Client: What surface does this nanobody cover on its target, a DUF4332 domain-containing protein from Cyanobacteriota?

The target sequence is: MASCNWAIADLPGLSEEHQKLLNANDIRTTHQLLLATQSPKAKHDLAAKLQIHPQYVSKWIALADLARLKSVGVEYCGLILHCGIASVPQLAQTPFNRLHQSIVKLHVANMRRRDLAPSVGIVKQWVAEAKNLA

The starting binder is: EVQLVESGGGLVQPGGSLRLSCAASGFSNSYHSMSWVRQAPGKGLEWVATIYAIDGSTDYVDSVKGRFTISRDNAKKSLYLQMNSLRAEDTAVYYCAKISYDLDYKLYRGQGTLVTVSS

In silico complex, binder last:
Amino acid sequence: MASCNWAIADLPGLSEEHQKLLNANDIRTTHQLLLATQSPKAKHDLAAKLQIHPQYVSKWIALADLARLKSVGVEYCGLILHCGIASVPQLAQTPFNRLHQSIVKLHVANMRRRDLAPSVGIVKQWVAEAKNLA
Amino acid sequence: EVQLVESGGGLVQPGGSLRLSCAASGFSNSYHSMSWVRQAPGKGLEWVATIYAIDGSTDYVDSVKGRFTISRDNAKKSLYLQMNSLRAEDTAVYYCAKISYDLDYKLYRGQGTLVTVSS
Repeated sequence: MASCNWAIADLPGLSEEHQKLLNANDIRTTHQLLLATQSPKAKHDLAAKLQIHPQYVSKWIALADLARLKSVGVEYCGLILHCGIASVPQLAQTPFNRLHQSIVKLHVANMRRRDLAPSVGIVKQWVAEAKNLA
Repeated sequence: EVQLVESGGGLVQPGGSLRLSCAASGFSNSYHSMSWVRQAPGKGLEWVATIYAIDGSTDYVDSVKGRFTISRDNAKKSLYLQMNSLRAEDTAVYYCAKISYDLDYKLYRGQGTLVTVSS
């Protein structure tokens, strides 16, 4: 798989405590997390082992998967998840203009600023890269 | 945890130049896009420029294209705005900015640096 691999510490939305739990279980990178959670059973087994709710693991998997795209990385994986897109295959199936409109709406709703949203060209690059990796 | 400190503002004549600096800490600069925004007296906040993390590409508001250059030095954890051919309409408080998309949308910015363009 030709994809970016990040330290768990670089992934957004993980507390220091959760990062330590993953590291203690030999999960130090996003690639290792994805390898350890390739099935619904593996996901639930990890959540049980860490004594946490499985939805935390599901969120981490989504962020780690999206961050594999160079144009998304750890900067934009959270934004894409806020748009309701939780995987590279799902991103690949999303029309880039529709995604950009959702992103603009989120920036208006959360920051009252449309001009701070990433450009449509950047969003197009995310979707194109997702299609190539999917 | 995120800290942004702007500097380099001052009084300059029309047609002059200034270089703004921003010291950034509390995040990994090379993985995150950075922006300059400004606020003119009595006006709302205006986006000026962004430098994107993926490839270092840049984007600018139309009114500053060809006159302003955004750049950064990841080793020094610094963001810059070179402003040339300054006009009275460029008078504003300038802020460097970063958006966090994790738990809440949060625009991080410093206290700003004042640029006054006046004859």

Consultant: It covers several helices and adjoining loops. Numbering each chain sequentially, CDR3 lies over target Leu79, His82, His107 and Met111, CDR1 meets target Trp6 and Glu75, and CDR2 reaches target Lys70 and Ile122. The framework touches target Arg113, Asp115 and Leu116. Every structure and binding outcome here is computed rather than measured.

Client: Is the effect on affinity of arginine in place of binder His32 positive, negative or null?

Consultant: Negative, as predicted. This CDR1 histidine rests against target Glu75. Arginine might seem a natural partner for that acid, but the mutant has no reliable pose to explain the loss.

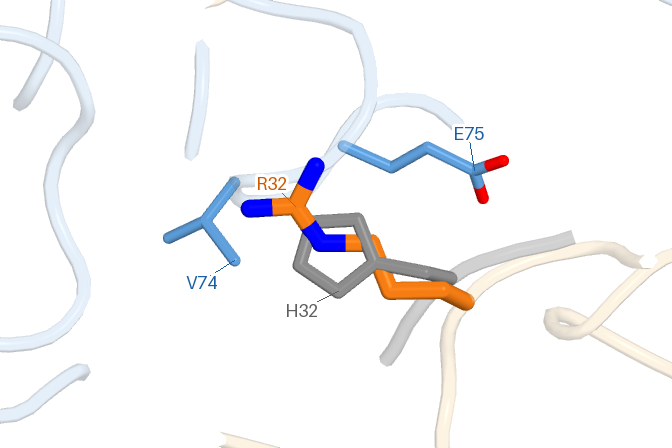
Arginine (orange) in place of binder His32 (gray), with target Val74 and Glu75 (blue). Each close-up shows one of several predicted models, with close polar atoms joined by dashes; the description keeps to bonds found in a majority of the models.

Client: How does asparagine in place of Tyr31 affect recognition of the target?

Consultant: Predicted recognition looks essentially the same. Either CDR1 residue touches target Trp6. Elsewhere, binder Tyr52 and Tyr101 lose hydrogen bonds and Ile99 leaves target Met111, without evident cost. The start remains the current lead.

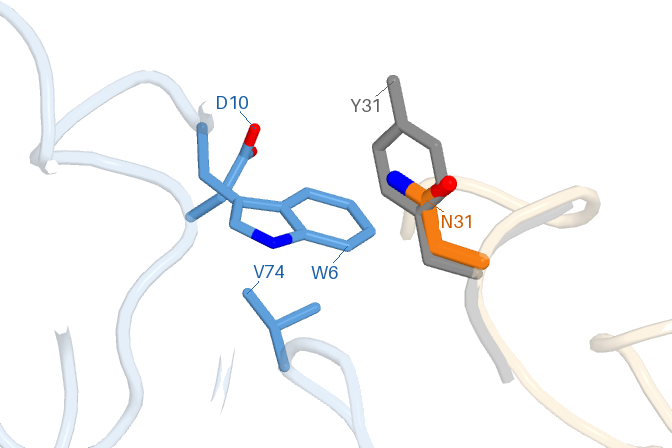
Asparagine in place of Tyr31, with target Trp6 and Val74.

Client: Where does the mutant with glutamate in place of Ile54 stand against the current lead?

Consultant: Far behind in predicted binding. This CDR2 isoleucine lies against target Lys70 and Ser71, and glutamate yields no dependable pose. Despite the lysine's charge, the spot probably prefers nonpolar packing.

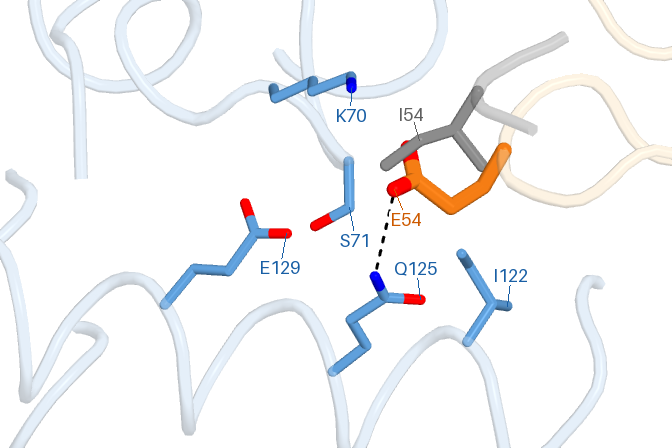
Glutamate in place of Ile54, with target Lys70 and Ser71.

Client: Is asparagine in place of Tyr101 positive, negative or null for affinity?

Consultant: The computed effect is negative. This CDR3 tyrosine nestles against target Tyr76, Leu79 and His107, hydrogen bonding to the histidine. The mutant cannot be placed confidently; asparagine is presumably too short to do both jobs.

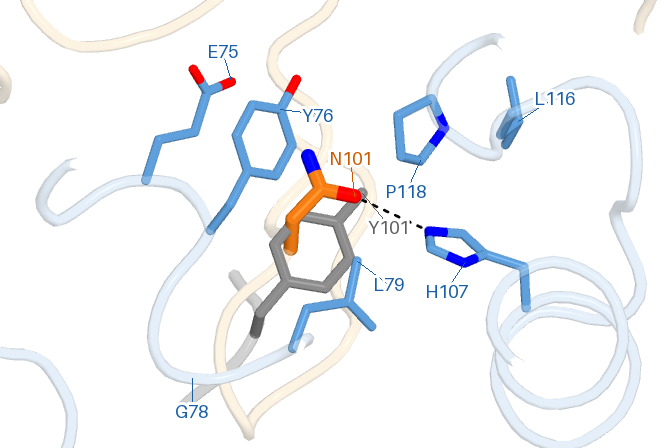
Asparagine in place of Tyr101, with target Tyr76, Leu79 and His107.

Client: What happens to recognition with arginine in place of Ser33?

Consultant: It is predicted to suffer greatly. In CDR1, serine hydrogen bonds to target Glu75 through both backbone and side chain. Arginine gives no trustworthy pose, perhaps because it lacks room.

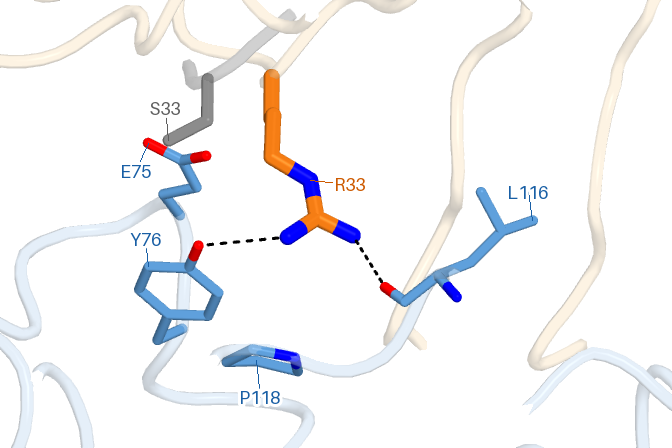
Arginine in place of Ser33, with target Glu75 and Tyr76.

Client: Where does isoleucine in place of Tyr105 rank?

Consultant: Ahead in predicted binding, making it the current lead. This CDR3 position keeps target His82, Leu106, Asn110 and Met111 but gives up Leu79 and His107, while binder Leu107 leaves target Met111. A compact hydrophobic side chain may fit better despite touching less.

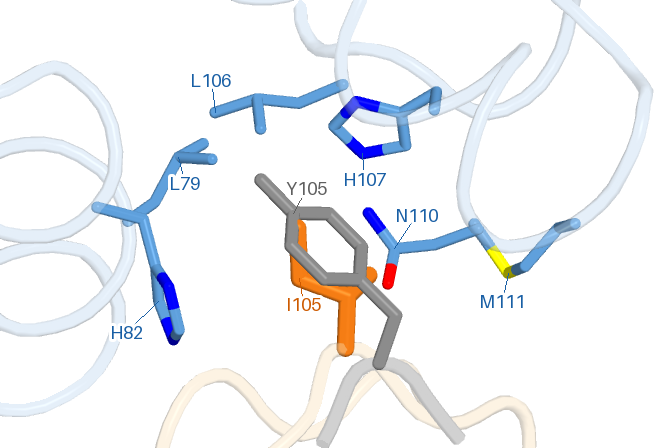
Isoleucine in place of Tyr105, with target His82, Leu106 and Met111.

Client: Which way does tryptophan in place of Tyr101 move affinity?

Consultant: The predicted effect is strongly negative. Tyrosine fits against target Tyr76, Gly78, Leu79 and His107, whereas tryptophan leaves the pose uncertain. It may be too bulky, and it lacks the hydroxyl.

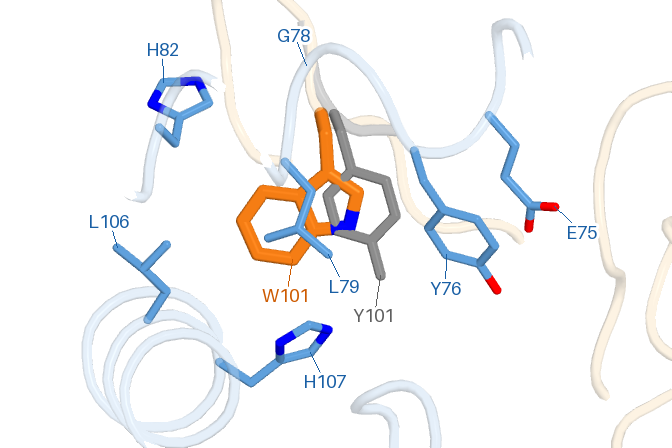
Tryptophan in place of Tyr101, with target Gly78, Leu79 and His107.

Client: Does tryptophan in place of Leu103 alter recognition?

Consultant: Modelled recognition looks much the same, so leucine stays. This CDR3 leucine only grazes target Lys59 and His82. Tryptophan leans on target Lys59 and Gly13, hydrogen bonding to the glycine's backbone, and binder Leu107 regains target Met111. The added contacts bring no evident benefit.

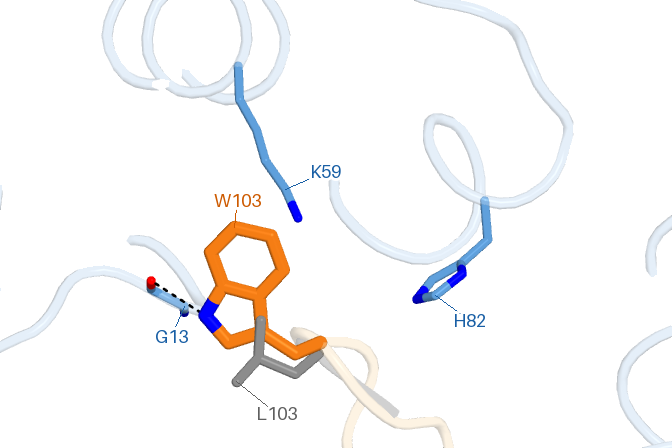
Tryptophan in place of Leu103, with target Gly13 and Lys59.

Client: Where does a mutant stand with tryptophan in place of Tyr31, phenylalanine in place of Tyr52 and isoleucine in place of Leu103?

Consultant: Behind the current lead, by prediction. Tryptophan adds target Asp10 to Trp6 and Val74, and isoleucine remains peripheral. In CDR2, phenylalanine keeps target Ile122 but loses the hydrogen bond to target Ser119's backbone. That loss may matter, though no replacement is isolated.

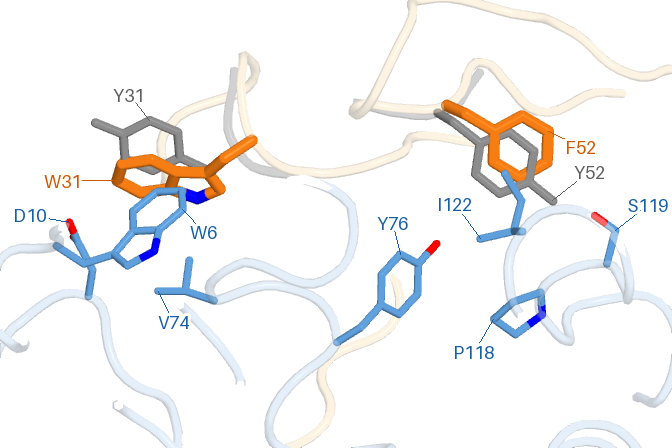
Tryptophan in place of Tyr31 and phenylalanine in place of Tyr52, with target Trp6 and Ser119.

Client: What is the effect on affinity of lysine in place of Leu103?

Consultant: About null, as computed, so it is not kept. Leucine brushes target Lys59 and His82, and lysine only the histidine, so little contact is at stake.

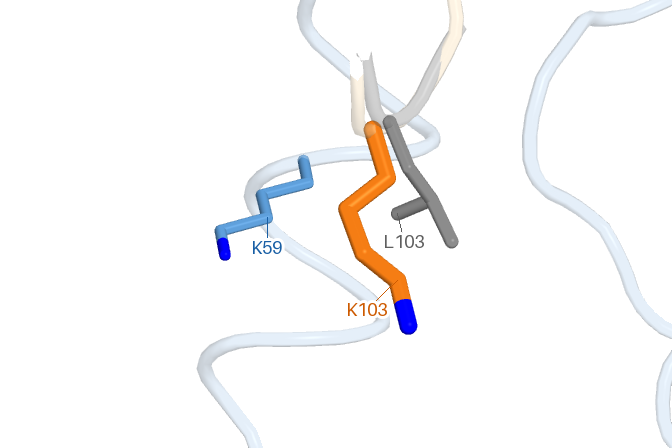
Lysine in place of Leu103, with target Lys59.

Client: How does recognition fare with valine in place of Ile54?

Consultant: It is predicted to be essentially unchanged, and the current lead stands. Both residues contact target Lys70 and Ser71. Given the glutamate result, nonpolar character seems more important here than exact size.

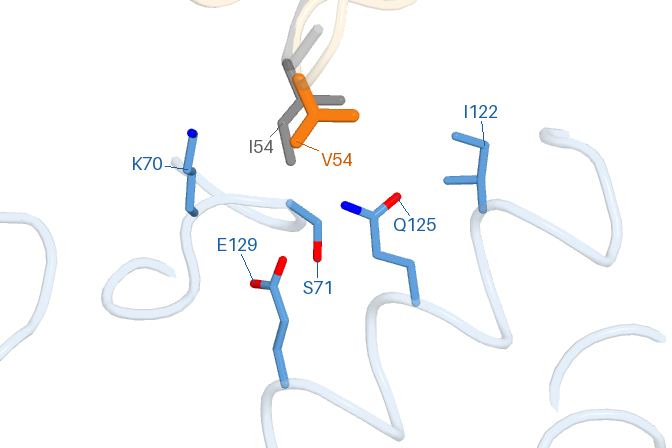
Valine in place of Ile54, with target Lys70 and Ser71.

Client: How does tyrosine in place of His32 compare with the current lead?

Consultant: It moves ahead in predicted binding and is kept. Both rings lie against target Val74 and Glu75, so the contacts do not explain the gain. A larger ring may cover that patch better, in a way flexible arginine cannot.

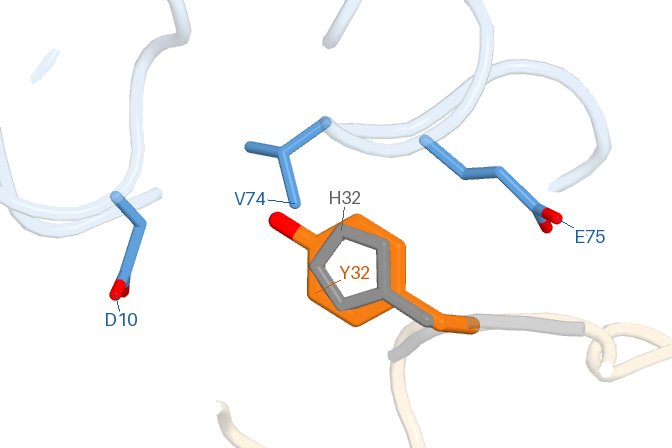
Tyrosine in place of His32, with target Val74 and Glu75.

Client: Is phenylalanine in place of Tyr101 positive, negative or null for affinity?

Consultant: Strongly negative in the prediction. The ring still meets target Tyr76, Leu79 and His107, but loses Gly78 and the His107 hydrogen bond. Target Met111 also trades binder Ile99 for Leu107. Since only a hydroxyl is removed, its bond looks important.

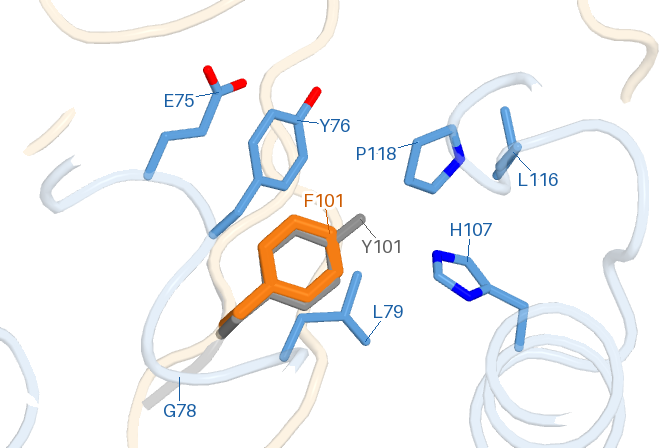
Phenylalanine in place of Tyr101, with target Gly78 and His107.

Client: What does glycine in place of Asp102 do to recognition?

Consultant: Predicted recognition improves, and glycine is carried forward. This CDR3 position loses target Pro12 but retains its backbone hydrogen bond to target His82. Binder Leu103 and Ile105 gain packing against target Gly13 and His82, respectively. Added flexibility or removal of the charge may let the loop settle.

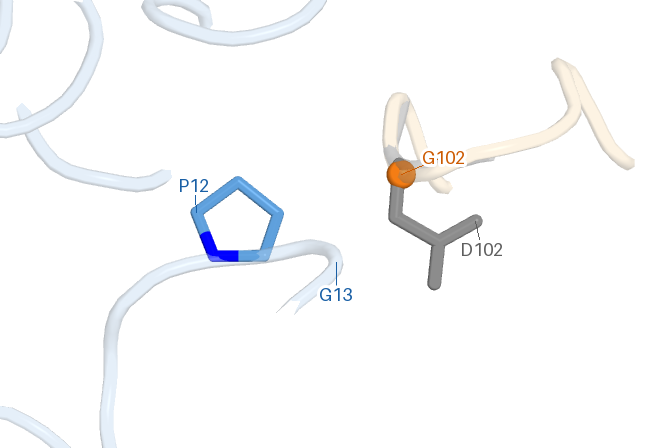
Glycine in place of Asp102, with target Pro12 and Gly13.

Client: Where do phenylalanine in place of Asn29, valine in place of Ile54 and aspartate in place of Leu103 together put the binder?

Consultant: Ahead in computed binding, and all are kept. Aspartate trades packing against target Gly13 for a salt bridge with target Lys59. Valine keeps isoleucine's partners, CDR1 position 29 has no lasting contact either way, and binder Tyr32 loses target Val74. The salt bridge is a plausible cause, but no mutant isolates it.

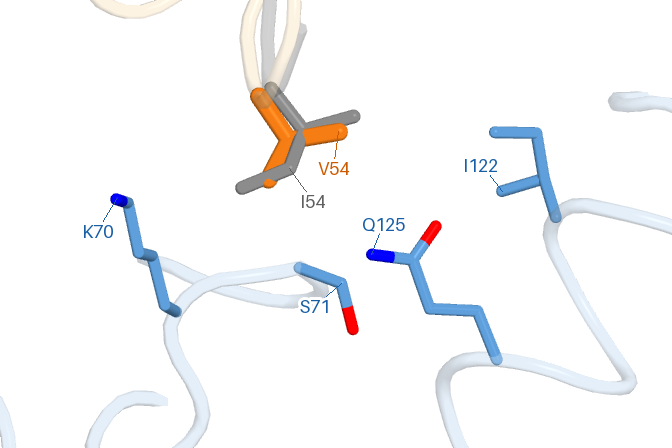
Valine in place of Ile54, with target Lys70 and Ser71.

Client: What is the effect on affinity of leucine in place of Tyr31, isoleucine in place of Ala53 and serine in place of Asp59?

Consultant: Negative, as modelled. Leucine keeps target Trp6 and Val74 and adds Asp10. In CDR2, position 53 still only skims target Glu75, while position 59 loses its faint touch on target Ser119. Binder Ile105 also leaves target Met111. No single replacement can be blamed.

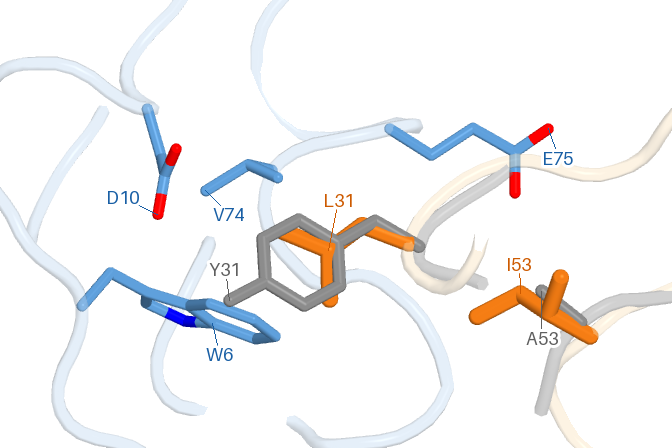
Leucine in place of Tyr31 and isoleucine in place of Ala53, with target Trp6 and Glu75.

Client: How does recognition respond to lysine in place of Ser28, asparagine in place of Tyr31 and arginine in place of Tyr52?

Consultant: It looks about the same in the prediction, so none is kept. In CDR1, lysine turns a glancing contact with target Asp10 into a salt bridge, while asparagine loses target Trp6. Arginine holds target Ile122 but loses Pro118 and the Ser119 bond. Among other shifts, binder Ser33 loses a hydrogen bond to target Tyr76. Gains and losses may cancel.

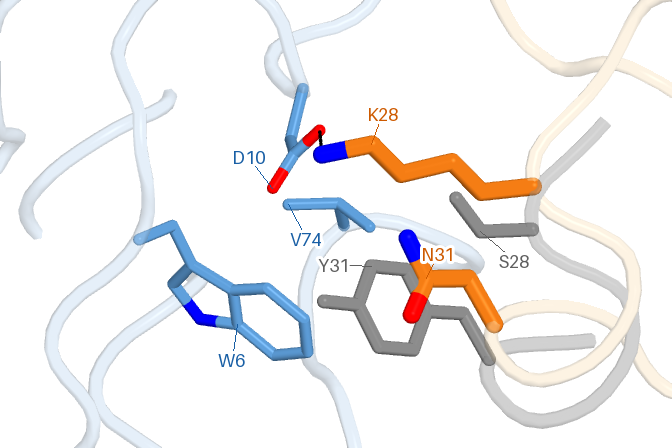
Lysine in place of Ser28 and asparagine in place of Tyr31, with target Trp6 and Asp10.

Client: Where does tryptophan in place of Ile99 stand?

Consultant: Behind the current lead in expected binding. This CDR3 position keeps target Met111 and Leu116, adding His107 and a hydrogen bond to Leu116's backbone. However, binder Trp47 loses its backbone bond to target Asp115, and binder Tyr52 leaves target Pro118. The bulk may displace its neighbours.

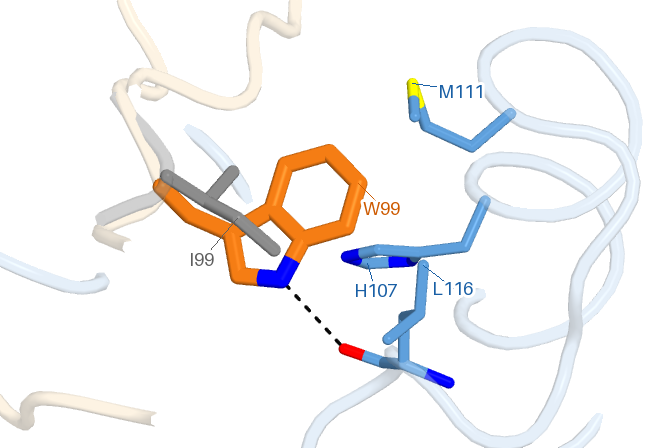
Tryptophan in place of Ile99, with target His107, Met111 and Leu116.

Client: Which design is best overall?

Consultant: The one carrying Phe29, Tyr32, Val54, Gly102, Asp103 and Ile105. It is predicted to bind far better than the start, with a confidently modelled interface.

Its sequence is: EVQLVESGGGLVQPGGSLRLSCAASGFSFSYYSMSWVRQAPGKGLEWVATIYAVDGSTDYVDSVKGRFTISRDNAKKSLYLQMNSLRAEDTAVYYCAKISYGDDIKLYRGQGTLVTVSS

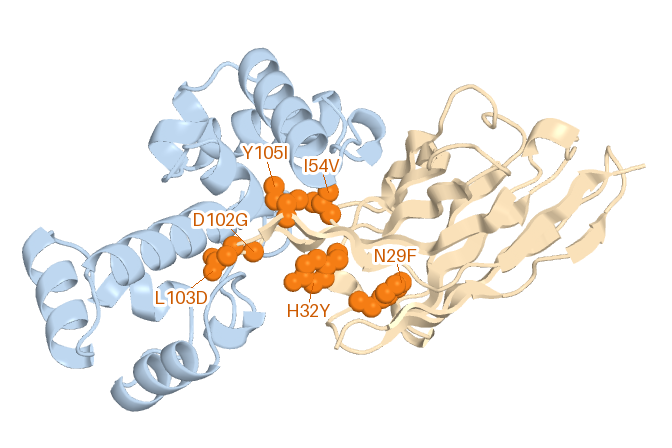
The final complex, with the target pale blue, the binder pale orange and side chains differing from the start as orange spheres.

Client: What does this target want from a binder?

Consultant: The predictions favor binder Tyr101 hydrogen bonding to target His107, small polar Ser33 and aromatic Tyr32 at target Glu75, and isoleucine or valine at binder position 54. Around target Met111, they favor compact hydrophobic residues at binder positions 99 and 105. Glycine suits binder position 102, and Asp103 may help opposite target Lys59. Framework Leu45 and Trp47 supply backbone bonds to target Arg113 and Asp115.

On the binder, the predictions argue against arginine at 32 or 33, glutamate at 54, tryptophan at 99, and exchanging Tyr101 even for another aromatic residue.